Researcher: The target is a glutathione-dependent peroxiredoxin from Pseudomonadota, and the binder is a helical minibinder of 82 residues.

Target sequence: MMLSTPLPSTTLWRLDEQGVSSGNSLQWLGQGKVLLIGVPGAFTPTCSNQHLPGLLASKDALQAAGITMLACMAVNDAFVMAAWGRQLGAEESIQMLSDGQAELTLALGLQQDASARGMGIRCKRFALLLENGVITRTWVDEPGRFELTSAEHILAELG

Starting design: SRRLYERALRLFSEEERRFFREYRRELERARSVREARRVLEARLREVERELSERQAFRFSVAAWSALIEVVLELRRARRRRQ

Predicted complex (target, then binder):
């Protein structure tokens, strides 16, 4: 039996009309039923051509399963995350959040060392189901894999 | 969502439409989510090889939308049998 765990309270970043804003992870993600996706990096092929398109395609089904917010984080700055969200057409569907200091990534223990690819410390590909700020489900894909965190896998497990 | 899918379809070239029709036929024969996923992955690899980066991206948006429809249909069929 896996114990439910509060989402770590850390700083996240996003680009809004005022510029780059910082905020508390629990303040931004702590209400309702949130699906938080972590990806190794914005603009990378799997994230851009598979993971995010699948999530976008699943929005209505995820909402029917009770999800009130979709969010995506990566260890990239807020400018990169916002530009990536615009390219994907995700701006009105998925909150594109920067874990640019890797603070939430490290607090979750979901880091990977991508220095061999010139990317430094990044998060693993993961998905968290958050219920009022508490992690109730966790999916993590092994490096190089995209299966357990896919929208179709998550939909199957939620329904 | 549905709007992204419809927009992608409107922008398809003749070659993209041919790839997508072939994909749809294969997808409709899938009997499980795993089989449908394999069909998608194989077709995406082909598209990435044969089409430009921009074409491959819009194909993937449409392809994932179609996959999710099949996943939901398979779930509904399973529930009706239970």
């Amino acid at each position: 039996m896996m114990l439910s765990t509060p989402l770590p309270s850390t700083t996240l970043w996003r680009l809004d009309e005022q510029g780059v804003s910082s905020g508390n992870s629990l303040q931004w993600l702590g209400q309702g039923k949130v699906l938080l996706i972590g990806v190794p990096g914005a603009f990378t092929p799997t994230c851009s051509n598979q993971h995010l398109p699948g999530l976008l395609a699943s929005k209505d089904a995820l909402q029917a399963a009770g999800i009130t917010m979709l969010a995506c984080m990566a260890v990239n700055d807020a400018f990169v995350m916002a530009a990536w969200g615009r390219q994907l057409g995700a701006e009105e569907s998925i909150q594109m959040l920067s874990d640019g200091q890797a603070e939430l990534t490290l607090a979750l223990g979901l880091q990977q060392d991508a220095s061999a690819r010139g990317m430094g410390i990044r998060c693993k590909r993961f998905a968290l189901l958050l219920e009022n700020g508490v992690i109730t489900r966790t999916w993590v894909d092994e490096p190089g894999r995209f299966e357990l965190t896919s929208a179709e896998h998550i939909l199957a497990e939620l329904g | 969502s549905r709007r992204l899918y419809e927009r992608a379809l409107r922008l398809f070239s003749e070659e993209e439409r041919r790839f997508f029709r072939e994909y749809r036929r294969e997808l409709e024969r899938a009997r499980s989510v795993r089989e449908a996923r394999r069909v998608l992955e194989a077709r995406l690899r082909e598209v990435e090889r044969e089409l430009s980066e921009r074409q491959a991206f819009r194909f993937s948006v449409a392809a994932w939308s179609a996959l999710i429809e099949v996943v939901l249909e398979l779930r509904r069929a399973r529930r009706r049998r239970q």

Where does the binder sit?

Modeller: It lies along the target's helical stretch from S48 to A61, also reaching L88, the loop around F146 and the helix carrying E152. The binder's fourth helix supplies most of the contacts. All structures and changes in binding discussed here come from computation, and none has been measured.

Researcher: What happens with V33Y/R75E?

Modeller: Binder V33, in the third helix, grazes target E152, while R75, in the fourth, brushes target L155 and G159. Predicted binding is weaker. The variant cannot be placed reliably on the target, so the cause is unclear, though a new negative charge near E152 may be unfavorable.

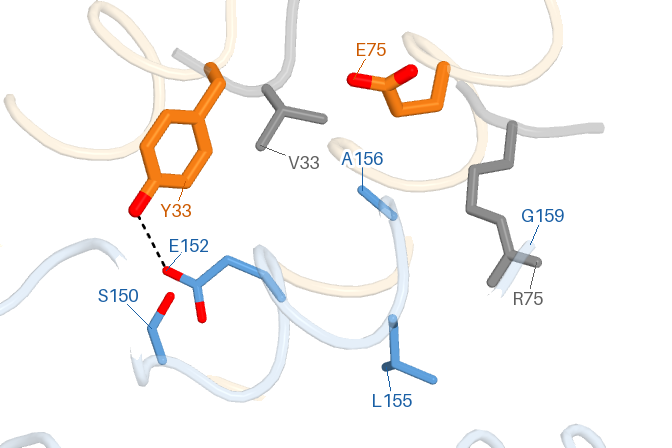
V33Y/R75E beside target E152, L155 and G159, with old side chains in gray, new ones in orange and target residues in blue. Dashes in these pictures mark polar contacts in a single prediction; the text goes by what most predictions agree on, which may be fewer bonds.

Researcher: And L44N/F57L?

Modeller: Binder L44 rests against target Q50, and binder F57 against target L88. This variant underperforms in silico, and its binding position is uncertain. Both substitutions remove hydrophobic surface, which could loosen the packing.

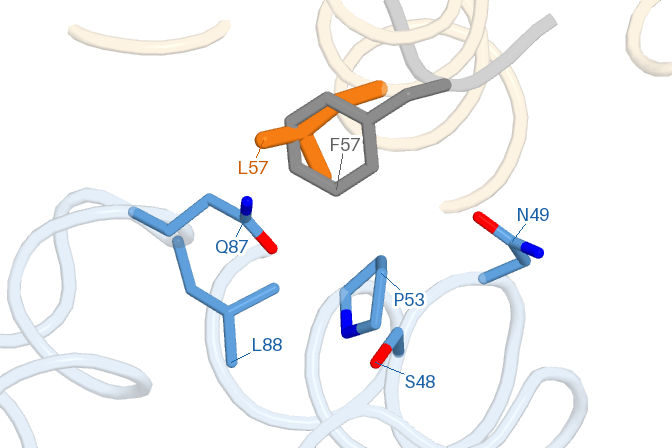
F57L with target P53, Q87 and L88.

Researcher: What about S60T/I68R, both in the fourth helix?

Modeller: S60 hydrogen-bonds to the backbone of target N49, and I68 nestles among target A57, S58, E152 and L155. The pair weakens predicted binding. No dependable complex emerges, but a long, charged arginine plausibly fits poorly where isoleucine was enclosed.

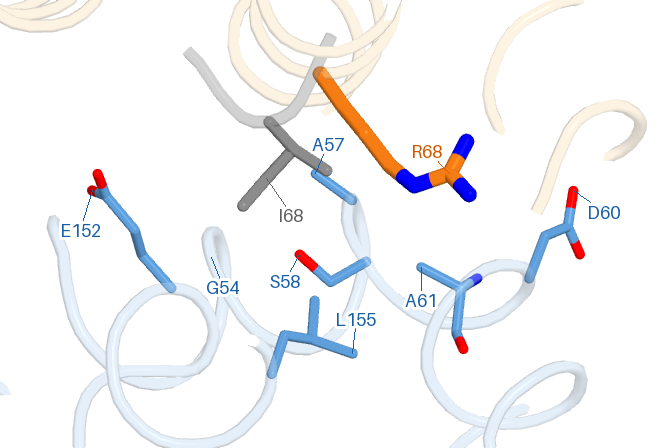
I68R among target A57, S58, E152 and L155.

Researcher: How does S60L/V71R fare?

Modeller: It replaces the serine bonded to target N49 and a valine lying against target E152. Predicted binding is weaker, with no trustworthy arrangement to inspect. Both new side chains are larger, so crowding is possible.

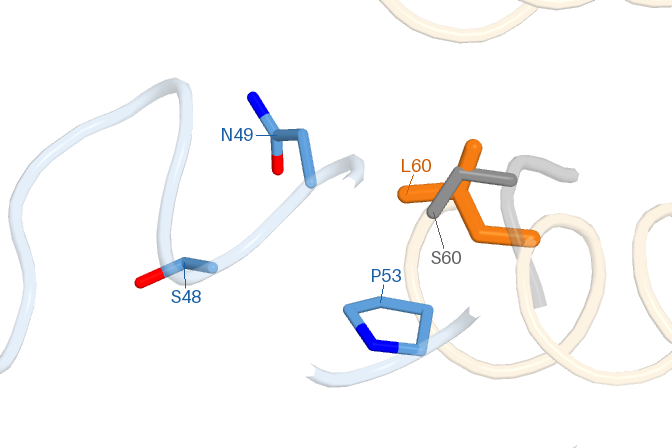
S60L near target S48, N49 and P53.

Researcher: What does R37N/L44E do in the third helix?

Modeller: R37 forms a salt bridge with target E152, leans on target F146 and hydrogen-bonds to its backbone; L44 meets target Q50. The variant underperforms in silico. Its placement is unresolved, but short, neutral asparagine cannot keep the salt bridge, which may contribute.

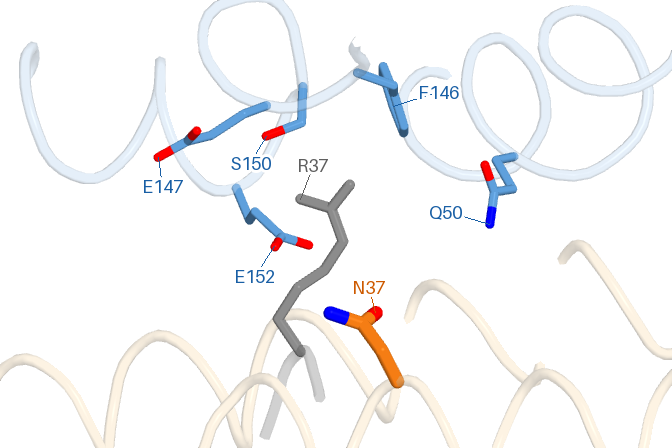
R37N, from R37N/L44E, with target Q50, F146 and E152.

Researcher: And S1Y/R37N?

Modeller: S1, at the binder's tip, lightly touches target L56 and A57, while R37 holds target F146 and E152. Again predicted binding is weaker and the geometry uncertain. Suspicion falls on the shared R37N, although it is not tested alone. The starting design remains the best design so far.

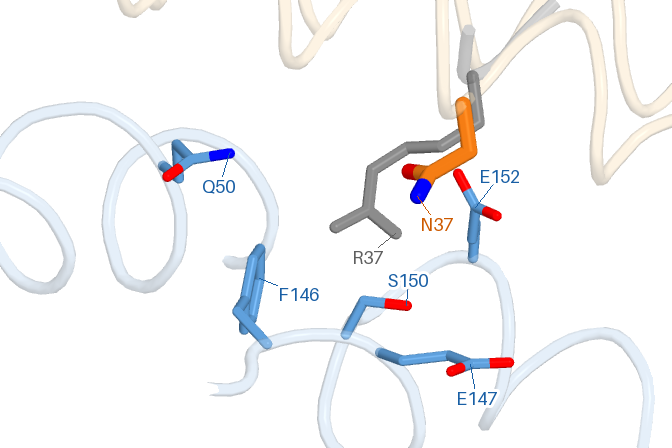
R37N, from S1Y/R37N, with target F146, E147 and E152.

Researcher: What comes of S60A/W64Y?

Modeller: Both old residues hydrogen-bond to the backbone of target N49, and W64 also spreads across target Q50, P53, G54, F146 and E152. Predicted binding is much stronger, making this the best design so far. Y64 covers just Q50, P53 and G54, and A60 only grazes N49. Elsewhere, binder R37, L67 and R75 gain packing against target E147, E152 and G159, respectively, while binder L4 and R37 lose it against target L56 and F146. Smaller side chains may let the helix settle better, but neither substitution can be credited alone.

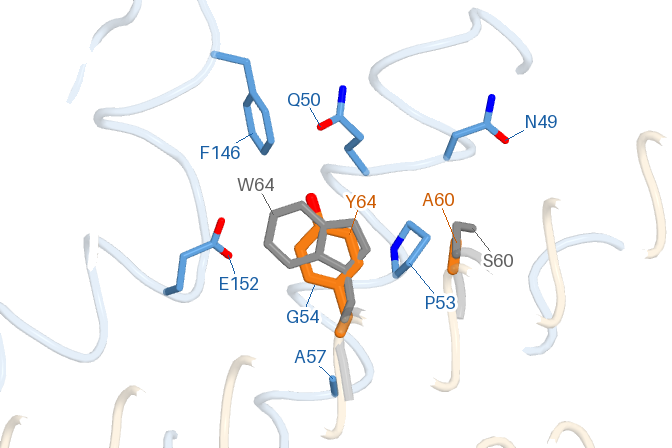
S60A/W64Y with target N49, Q50, P53 and G54.

Researcher: Building on that, what about A56L/S65F?

Modeller: Binder A56 has no lasting target contact, and S65 just reaches target A57. The variant outperforms by a wide margin in silico, and both substitutions carry forward. F65 lies against target A57, binder L56 brushes target N49, and binder L4 regains target L56. Added hydrophobic surface at loosely engaged positions probably helps.

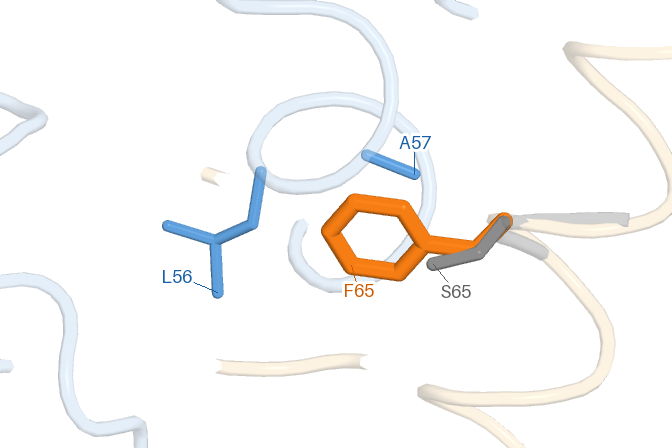
S65F beside target L56 and A57.

Researcher: How about S1N/F57Y?

Modeller: S1 skims target L56 and D60, and F57 rests on target L88. Predicted binding is essentially unchanged, so neither substitution is kept. N1 touches target K59 and hydrogen-bonds to target S93 and the L56 backbone. Y57 contacts target P53 and L88 and bonds to the latter's backbone. These hydrogen bonds may merely repay the cost of displacing water.

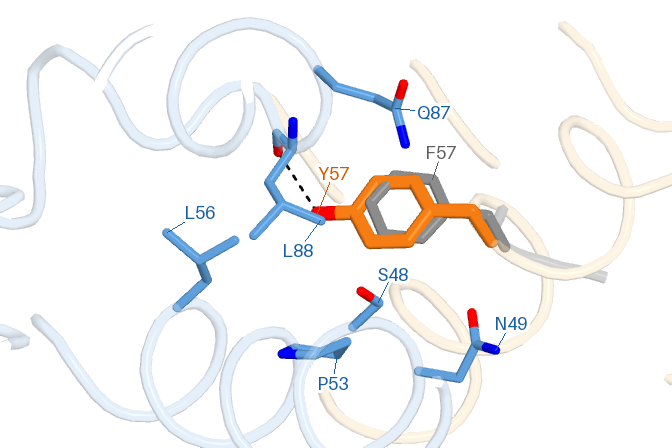
F57Y with target P53, Q87 and L88.

Researcher: And F57Y/Y64F?

Modeller: F57 meets target L88, while Y64, in the best design so far, hydrogen-bonds to target Q50 as well as packing there. Predicted binding is far weaker. Y57 makes the same contacts as in the previous variant, and F64 keeps the packing but loses the bond. Since F57Y was tolerated alongside S1N, the missing hydroxyl at binder position 64 is the likelier cause.

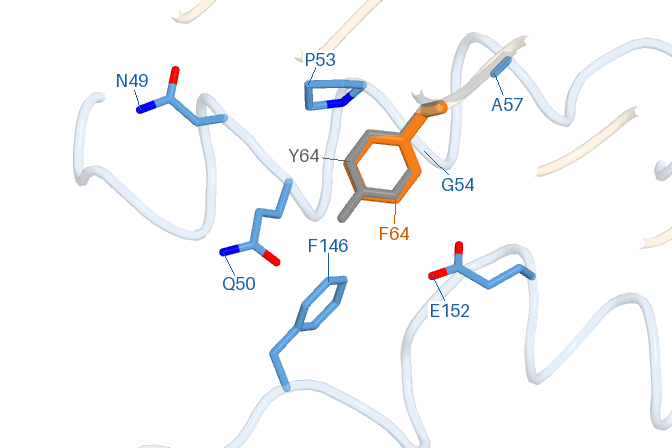
Y64F with target Q50, P53 and G54.

Researcher: What does L67Y/E69D do?

Modeller: L67 lies against target E152, whereas E69 makes no consistent contact. This variant outperforms in silico and becomes the best design so far. Y67 both packs against E152 and hydrogen-bonds to it, while D69 stays uninvolved. Tyrosine's hydroxyl plausibly suits a carboxylate better than leucine does, though the substitutions are not separated. Packing also shifts: binder L4, R37 and F57 pick up target G89, F146 and S48, respectively, while R37 packs less against target E147 and E152, and binder V33 leaves E152.

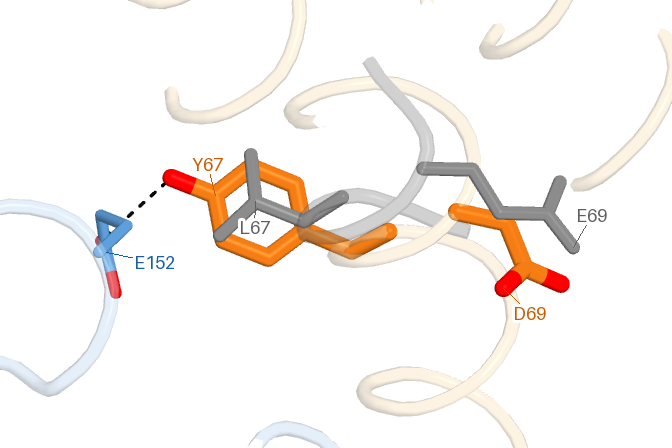
L67Y/E69D with target E152.

Researcher: What about L44F/L56R?

Modeller: Binder L44 now only grazes target N49 and Q50, and binder L56 sits against N49. The result is weaker predicted binding. F44 gains nothing, and R56 scarcely reaches N49. Binder Y64 also loses its bond to Q50, and R37 its packing against target F146, so the pair may disturb how the binder is seated.

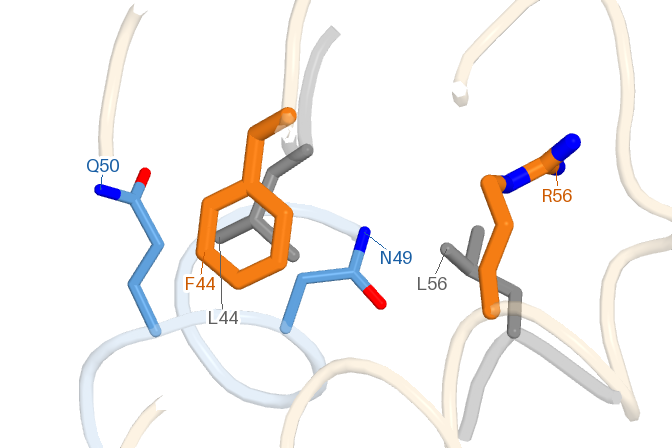
L44F/L56R near target N49 and Q50.

Researcher: And R21E/R75F?

Modeller: R21, in the second helix, has no stable target contact. R75 hydrogen-bonds to the backbone of target E152 and touches target A156. The variant performs about equally in silico and is not adopted. F75 lies against target L155 and A156, so hydrophobic packing may offset the lost bond.

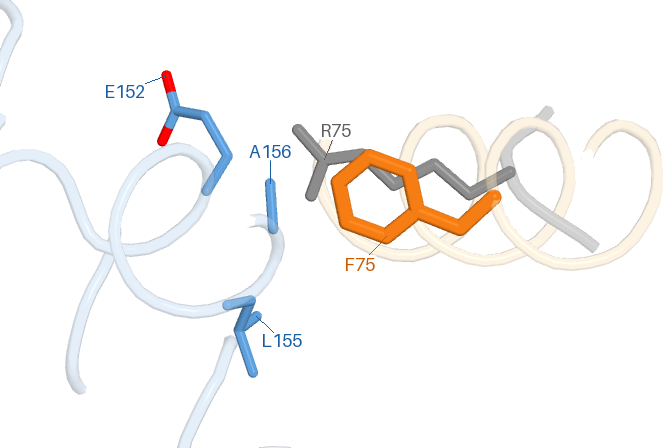
R75F beside target E152, L155 and A156.

Researcher: How does F65Y/I68V compare?

Modeller: F65 covers target L56 and A57, and I68 also meets A57. This pair underperforms heavily in silico. Both new residues keep those partners, Y65 adds a hydrogen bond to the target L56 backbone, and the binder's S1 backbone gains one to target D60. The contacts do not explain the drop; burying a hydroxyl or shortening the isoleucine might be costly.

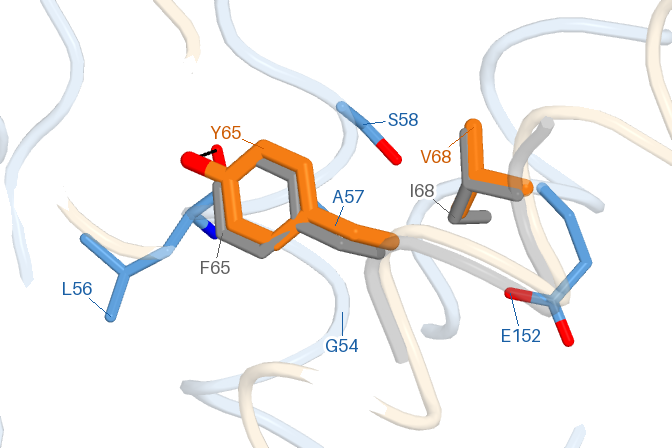
F65Y/I68V with target L56, A57 and S58.

Researcher: What happens with Y64W/F65A?

Modeller: Y64 bonds to target Q50 and covers Q50, P53 and G54, while F65 lies over target L56 and A57. Predicted binding is much weaker. W64 reaches target F146 and the N49 backbone but lacks the Q50 bond. A65 hardly touches A57, and binder V61 loses target P53. Either the missing bond or the reduced packing could be responsible.

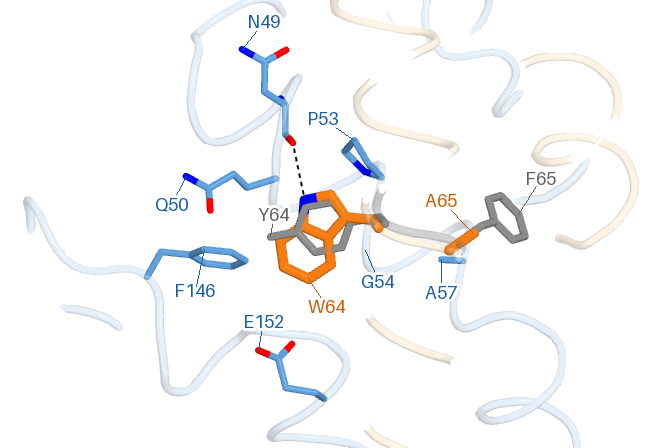
Y64W/F65A with target N49, Q50, P53, A57 and F146.

Researcher: Which design is best overall?

Modeller: The one carrying A56L/S60A/W64Y/S65F/L67Y/E69D. Its predicted binding is far stronger than the starting design's, and its interface is modelled with confidence.

Final sequence: SRRLYERALRLFSEEERRFFREYRRELERARSVREARRVLEARLREVERELSERQLFRFAVAAYFAYIDVVLELRRARRRRQ

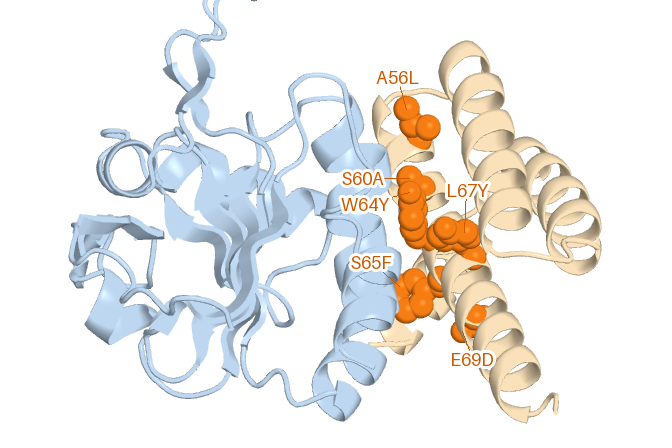
The final complex, with the target in pale blue, the binder in pale orange and side chains that differ from the start as orange spheres.

Researcher: So what does this target want from a binder?

Modeller: The predictions favor a helix combining hydrophobic packing with a few well-placed polar groups. Tyrosine at binder position 64 covers target P53 and G54 and bonds to Q50. Phenylalanine at 65 and isoleucine at 68 meet target A57, while leucine at 56 and a small alanine at 60 lie against target N49. Binder Y67 and R37 give target E152 a hydrogen bond and a positive charge. An aromatic ring appears to suit binder position 57, and 75 seems to accept arginine or phenylalanine.

The predictions disfavor variants with phenylalanine or tryptophan at binder position 64, tyrosine or alanine at 65, arginine or valine at 68, threonine or leucine at 60, or asparagine at 37. Because the substitutions come in pairs, these preferences are inferences. Extra hydrogen bonds alone do not ensure stronger predicted binding.